# Antibody swaps against a Nitratiruptor tergarcus hydrolase

The target is FIG002344, a HAD-superfamily hydrolase from Nitratiruptor tergarcus, or possibly one domain of it: MTEIEEIASAHSGVKQAYAINAGREVRVIVNATLINDDEAILMAREIAKEIEERVQYPGEVKVNVIRESRAIVFAK

Starting antibody Fv, with heavy (HC) and light (LC) chains each numbered sequentially: VH: QVQLVQSGAEVKKPGASVKVSCKASGYDFIYSIPHWVRQAPGQGLEWIGKITPFSGRTHFNQKFEDRATLTVDRSTSTVYMELSSLRSEDTAVYYCAKARFLNLRYWGQGTTVTVSS VL: DIQMTQSPSSLSASVGDRVTITCRTSGNIEGGLAWYQQKPGKAPKLLIYNANKLQDAVPSRFSGSGSGTDYTLTISSLQPEDFATYYCQHGYYGLWTFGGGTKVEIK

Structure prediction before any mutation:
């Protein structure tokens, strides 16, 4: 579990990575202002390749890169 | 082994154009992010632009946007940087580099372009 | 546009000294900053990425810190091979910017 998250988090531009679905998916959150659409595609591909090379897991792992943009305001 | 090999030194007159090549090996070129950076004598590093070969999309430093062109030849794994309307201040070493998203991990050897009368 | 101000522009130091180089940005870059070393006649070499992560094979005397708009490269004990020029860099919104550089010279 943590190895998949560690692989994803080691890429520059990754804000947060976490495994779900018993480790069959890793969700990778990147800042939309830093990583564009083409780069998100490439990042998913590189993370998947590194997981294939380094992780002994009997099934497939879904790599899901999500470009996040936030607007935060405070009441009061 | 990631390797970036650039074309040889160029001497140009003001007003001309230069096209520098960068041949990549040791990785899947189509799924990469080549960048170009230059350095005038005694000066700092200056980012020119980047291209994503699989989409052809480019982004440029605003300073170069009107004069710089980035292209790729997928069959030879080569990225090209063309700079037009050359001036003496374009005299520099031009580097190609392979990005890992927010940083430049691998660099070519550099190509010296000299612009003089 | 994020502007980067790197300081000092040069410094003189002795072998064994602790050296600190700063990079200040005009806007919050959330730790996406990289540091490079360049020796004369050579291409730059990546030292630090993601503000504080050491690139493979880079000596542990190099470290990066900072967040938001203020970032620091530290060399804990300067070695003879560390006399070089250092650059910070950030890429954002499709635009990349290098700091102006810091030349580290022998005192």

All structures and binding effects here are computed predictions, and none has been measured.

## The second heavy-chain loop and its neighbours

Round 1 tries HC Phe54 to Thr with HC Ser55 to Gly: probably a large impairment. In the starting design, Phe54 rests against target Asp38, Ile41 and Leu42, and Ser55 hydrogen-bonds to Asp38. The variant cannot be placed reliably on the target. Removing a ring and a hydrogen bond together plausibly loosens this loop's grip.

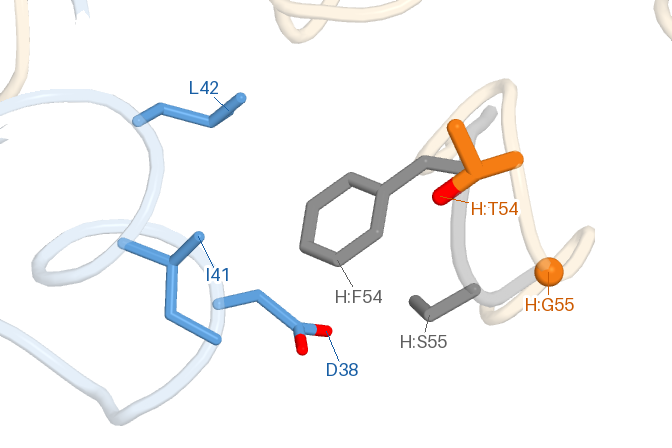
HC Phe54 to Thr and Ser55 to Gly by target Asp38, Ile41 and Leu42, with old side chains gray, new ones orange and target residues blue. Only one of the repeated predictions is pictured each time, with dashes for its possible hydrogen bonds; the text goes by what most predictions agree on, which may be fewer bonds.

Round 2 is a quick pass on HC Lys50 to Gly, HC Thr52 to Lys and LC Tyr93 to Arg, which seems to hurt predicted binding badly. Originally, Lys50 forms a salt bridge with target Glu39, Thr52 touches target Asp38, and Tyr93 lies against target Thr33, hydrogen-bonded backbone to backbone. Again no dependable pose emerges. Losing the salt bridge is one candidate cause.

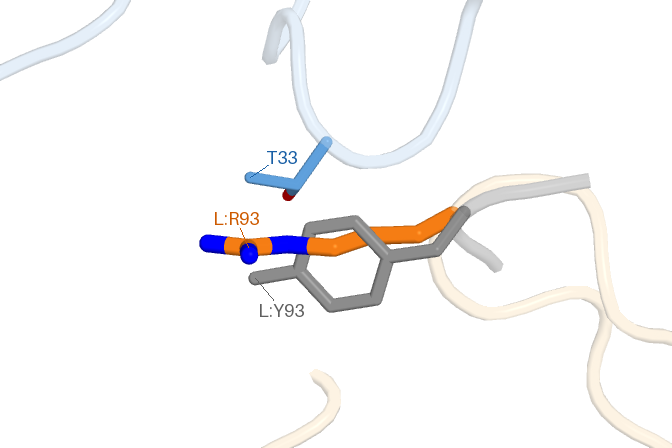
LC Tyr93 to Arg near target Thr33, with the variant laid onto the earlier pose.

In the round 3 variant, with HC Ile33 to Asp, LC Lys53 to Ser and LC Tyr92 to Thr, the predicted hold is much weaker. Ile33 had leaned on target Glu39 and Leu42, while Lys53 and Tyr92 only grazed the target. The antibody now docks differently, with backbone hydrogen bonds from Asp33 to target Ser12 and from Thr92 to target Asn31 and Thr33. Repulsion between Asp33 and Glu39 may disfavor the original pose.

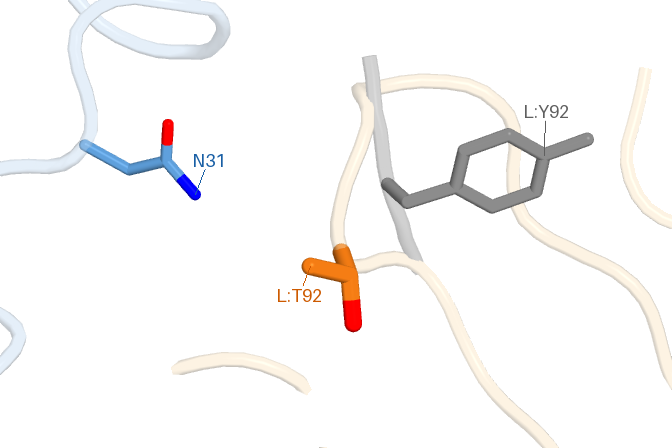
LC Tyr92 to Thr near target Asn31, with the old binder laid onto the new pose.

## The third heavy-chain loop

In round 4, HC Leu102 to His is predicted to disfavor binding strongly. Leucine nestles among target Ser12, Gly13, Leu34 and Ile35 and makes a backbone hydrogen bond to Ser12. Histidine keeps only contact with Ser12 and Ile35, and HC Arg100 and Asn103 also lose their hydrogen bonds to Ser12. A flat, polar ring apparently fits this partly greasy site poorly.

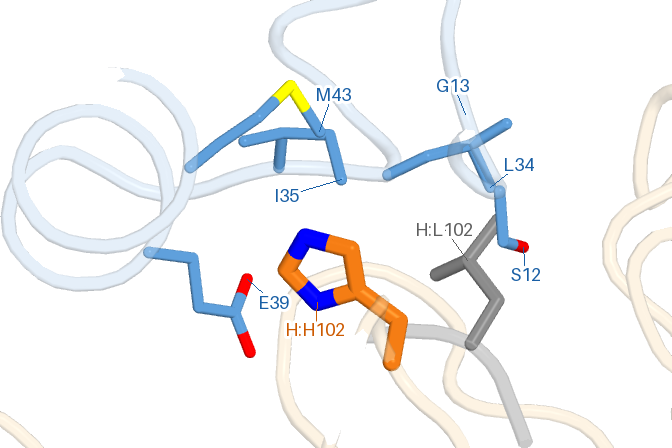
HC Leu102 to His among target Ser12, Gly13, Leu34 and Ile35.

## The first heavy-chain and third light-chain loops

Assuming the binder acquires HC Ile33 to Val and LC Gly94 to Asn in round 5, the complex is expected to be more stable. The shorter valine only brushes target Glu39 and Leu42, but Asn94 hydrogen-bonds to target Asn36 where glycine had no lasting contact. That bond may explain the gain, though neither swap is tested alone. Both carry forward.

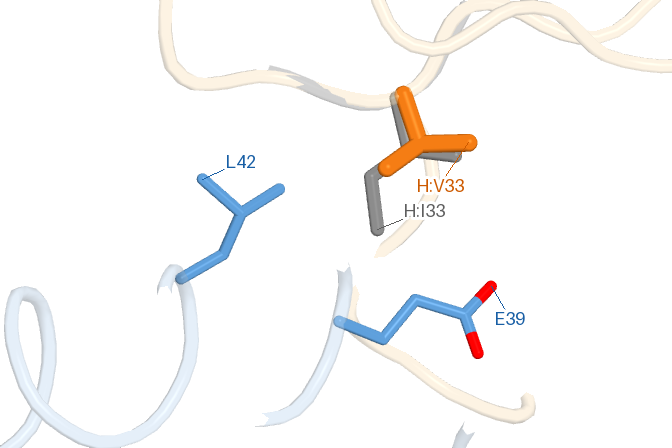
HC Ile33 to Val beside target Glu39 and Leu42.

Round 6 tries LC Tyr93 to Met: a probable improvement. Methionine keeps both the packing against target Thr33 and the backbone hydrogen bond, which needs no particular side chain. The contacts therefore do not explain the gain. Met93 joins the best design so far.

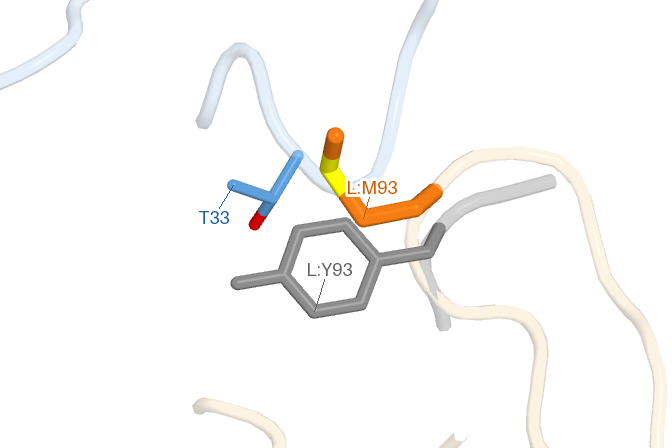
LC Tyr93 to Met beside target Thr33.

Round 7, a quick pass on LC Met93 to Tyr with LC Asn94 to Ser, seems binding-neutral in the model. Tyrosine engages target Thr33 as methionine does. Serine preserves the hydrogen bond to target Asn36, though not the packing against it, suggesting that either small polar residue can serve. Met93 and Asn94 stay.

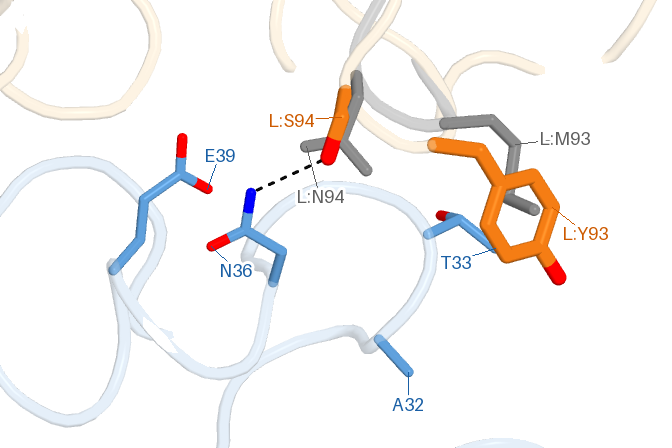
LC Met93 to Tyr and Asn94 to Ser near target Ala32, Thr33, Asn36 and Glu39.

## The target's helical face

In the HC Phe101 to Val variant of round 8, the computed hold is far weaker. The ring spans target Ser12, Ile35, Glu39, Leu42, Met43 and Glu46, whereas valine reaches only Met43. HC Tyr31 also slips off target Leu42, and a salt bridge gained between HC Arg100 and target Glu50 does not compensate. Valine is presumably too small to fill this space.

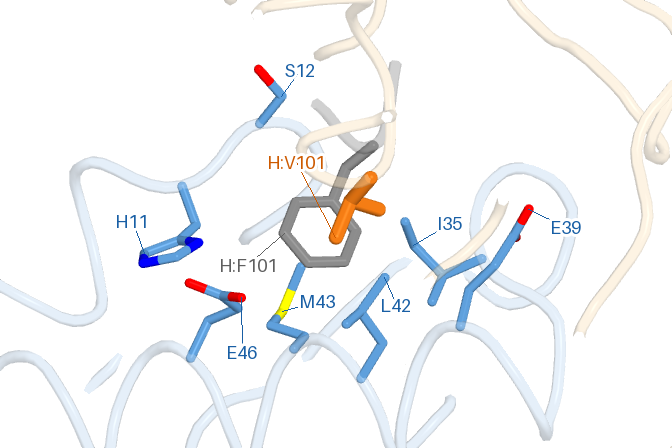
HC Phe101 to Val among target His11, Ser12, Ile35, Glu39, Leu42, Met43 and Glu46.

In round 9, HC Ser55 to Tyr with LC Tyr49 to Ile is predicted to disfavor binding heavily. Tyr55 trades the hydrogen bond to target Asp38 for packing against Asp38 and Leu42. HC Thr52 loses Asp38, and HC Phe54 loses Asp38 and Ile41, which suggests crowding. Framework residue Ile49 sits closer against target Ser12 than tyrosine did, and hydrogen bonds appear at target Ser12 and Gly13, but the pair is not kept.

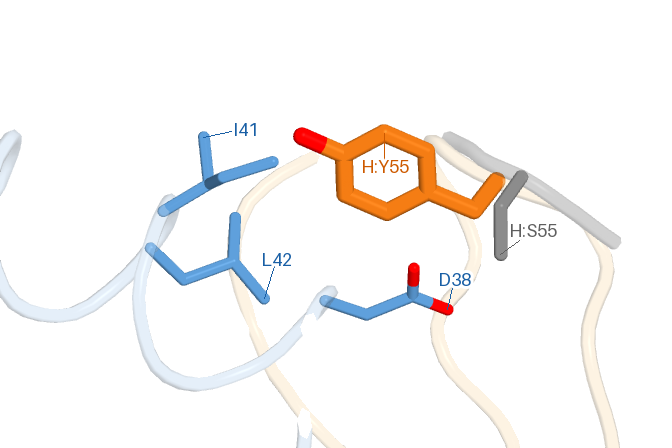
HC Ser55 to Tyr beside target Asp38, Ile41 and Leu42.

## Around target Leu34

Assuming LC Gly91 to Arg in round 10, the complex is expected to be less stable. Glycine only skims target Leu34. Arginine hydrogen-bonds to that residue's backbone and forms a salt bridge with target Glu39, while HC Arg100 gains bonds to target Ser12 and Glu46. However, packing is lost between HC Phe101 and Ser12, HC Leu102 and target Ile35, and LC Asn94 and target Asn36. The added bulk may cost more than the polar bonds return.

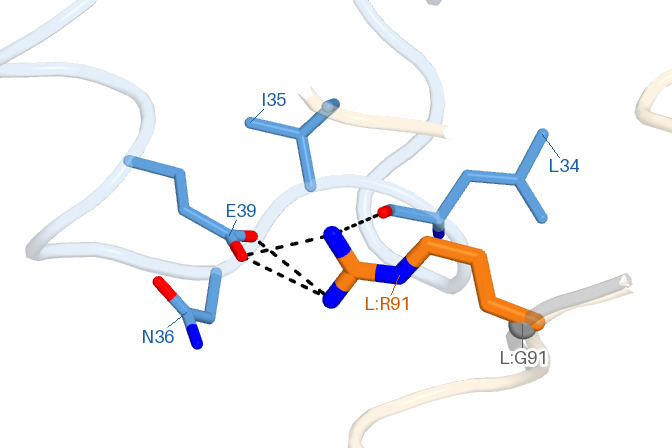
LC Gly91 to Arg near target Leu34, Ile35, Asn36 and Glu39.

Round 11 tries HC Lys50 to Arg, HC Leu102 to Phe and LC Tyr92 to Phe: probably a severe impairment. Arg50 retains the salt bridge to target Glu39. Phe102, like histidine earlier, touches target Ser12 and Ile35 but misses Gly13 and Leu34. Position 92 shifts from target Thr33 to Leu34, and LC Met93 loses its backbone bond to Thr33. A ring at 102 again looks ill-fitting, although the other swaps may contribute.

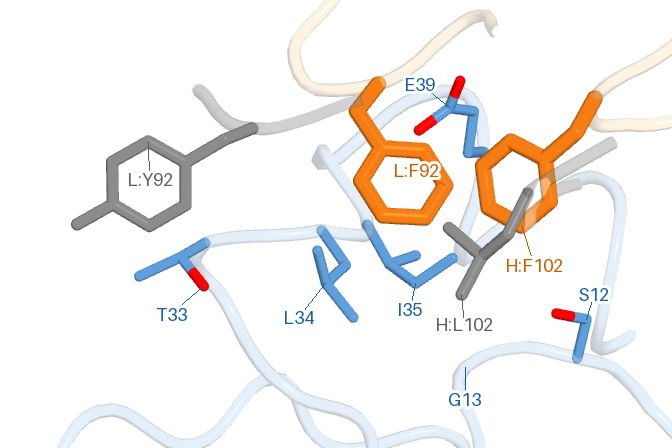
HC Leu102 to Phe and LC Tyr92 to Phe near target Ser12, Gly13, Thr33, Leu34 and Ile35.

## Aromatic positions across both chains

Round 12, a quick pass on HC Phe54 to Tyr with LC Ile29 to Leu, seems to leave modelled binding about level. Tyr54 gives up target Asp38 and Leu42 and only grazes Ile41. Leu29 drops isoleucine's faint contact with target Leu34, and HC Phe101 loses target Glu39. The contacts do not explain why these losses are tolerated. Neither swap is kept.

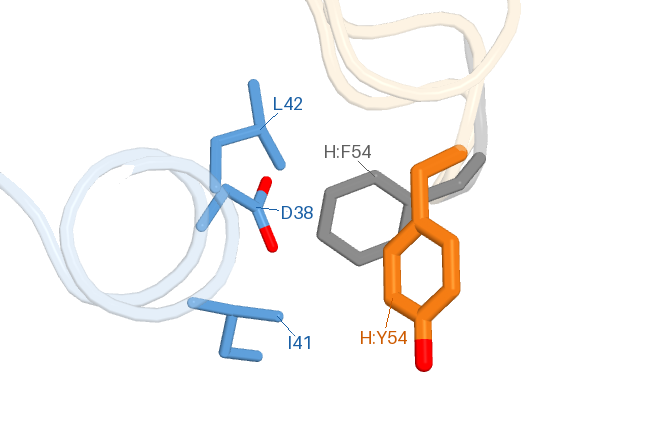
HC Phe54 to Tyr beside target Asp38, Ile41 and Leu42.

In the round 13 variant, with HC Tyr31 to Arg, HC Arg57 to Phe and LC Asn94 to Ser, the predicted hold is much weaker. Tyr31 had covered target Leu42 and Arg45, Arg57 had paired with target Asp38, and Asn94 had bonded to target Asn36. No trustworthy pose remains. Ser94 was tolerated in round 7, so the likelier causes are a positive charge beside Arg45 and the loss of Asp38's charged partner.

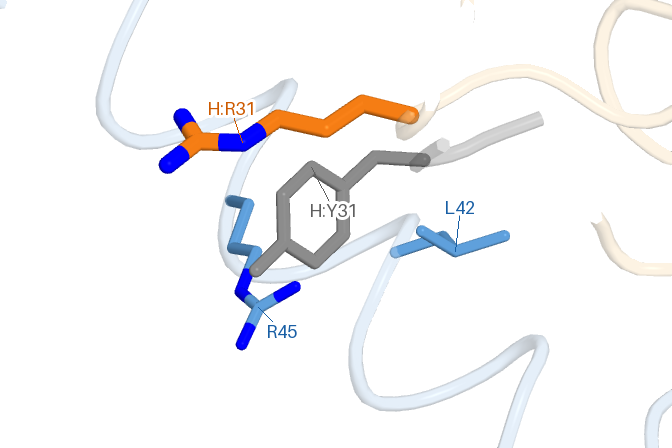
HC Tyr31 to Arg beside target Leu42 and Arg45.

In round 14, HC Phe101 to Trp, LC Gly32 to Asn and LC Met93 to Tyr are together predicted to favor binding. Tryptophan keeps target Ser12, Leu42, Met43 and Glu46, gives up Ile35 and Glu39, and both touches and hydrogen-bonds to His11. Asn32 reaches target Leu34, which glycine did not. Tyr93 holds target Thr33 and extends to Ile35 and Asn36, while LC Asn94 lets go of Asn36. HC Arg100 gains bonds to target Ser12 and Glu50. Tryptophan's broad ring and hydrogen-bond donor may suit this partly polar site, but the credit cannot be divided. All three swaps carry forward.

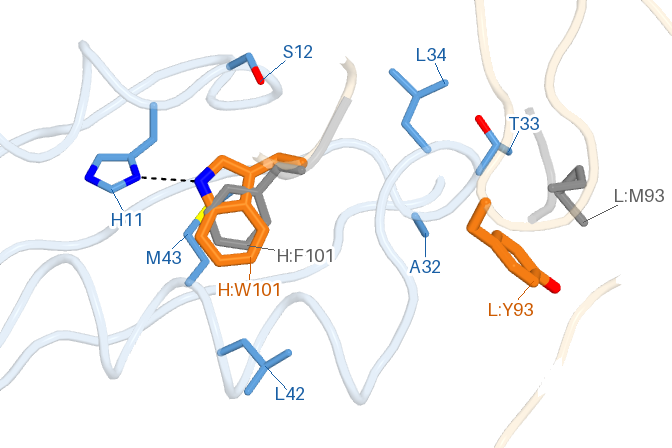
HC Phe101 to Trp and LC Met93 to Tyr near target His11, Ser12, Thr33, Leu34, Leu42 and Met43.

Assuming LC Asn50 to Tyr, LC His90 to Asn and LC Tyr92 to Met in round 15, the complex is expected to be less stable. Position 50 leaves target Ser12 and merely brushes Gly13, although LC Tyr49 now meets Ser12. Position 90 loses a faint contact with target Leu34, and Met92 keeps Leu34 but not Thr33. HC Arg100 loses its salt bridge to target Glu50, and LC Tyr93 loses target Ile35. These scattered losses may add up.

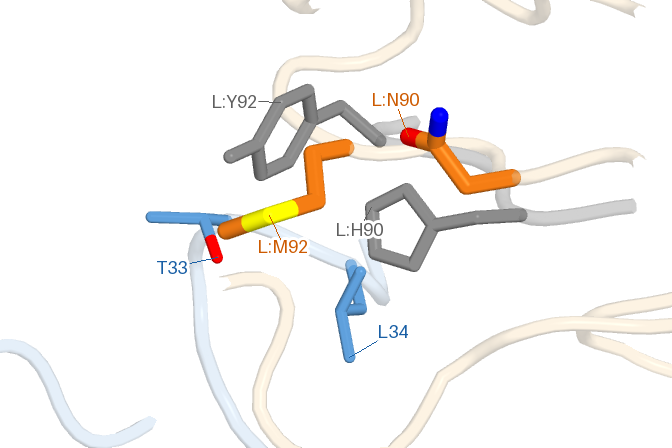
LC Tyr92 to Met and His90 to Asn near target Thr33 and Leu34.

## What this target wants

The best design overall comes from round 14: VH: QVQLVQSGAEVKKPGASVKVSCKASGYDFIYSVPHWVRQAPGQGLEWIGKITPFSGRTHFNQKFEDRATLTVDRSTSTVYMELSSLRSEDTAVYYCAKARWLNLRYWGQGTTVTVSS VL: DIQMTQSPSSLSASVGDRVTITCRTSGNIEGNLAWYQQKPGKAPKLLIYNANKLQDAVPSRFSGSGSGTDYTLTISSLQPEDFATYYCQHGYYNLWTFGGGTKVEIK

It differs from the start at HC Val33 and Trp101 and LC Asn32 and Asn94. Its interface is confidently modelled, and its predicted binding is far better.

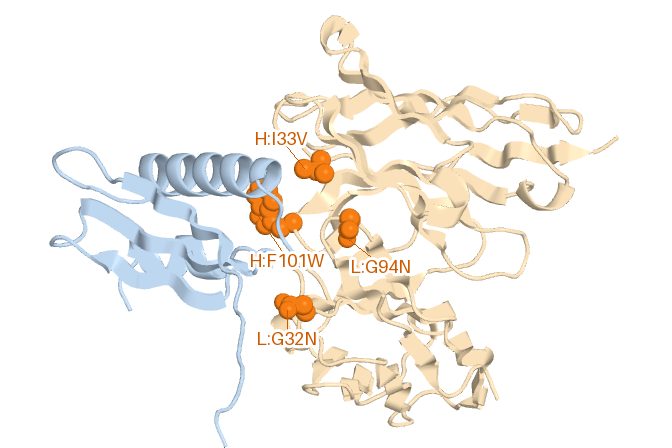
The final complex, with the target pale blue, the binder pale orange and side chains that differ from the start as orange spheres.

The predictions favor a large aromatic at HC 101, against target Leu42 and Met43, and leucine at HC 102, beside target Leu34 and Ile35. These two positions have the clearest single-swap evidence.

Around them, the favored design matches the target's charges: HC Lys50 with Glu39, HC Arg57 with Asp38, HC Arg100 with Glu50, and HC Asp28 with Arg45. It keeps aromatics at HC 31 and 54 and a small hydrogen-bonding residue at HC 55. On the light chain, Tyr92 and Asn32 cover target Leu34, tyrosine or methionine at 93 holds target Thr33, and a small polar residue suits 94.

The predictions disfavor shrinking HC 101 to valine, a ring at HC 102, and arginine at LC 91. On evidence from combined swaps only, they also discourage bulk at HC 55, a negative charge at HC 33, a positive charge at HC 31, and removing the partners of target Asp38 and Glu39. New polar bonds tend not to pay when they disturb existing packing.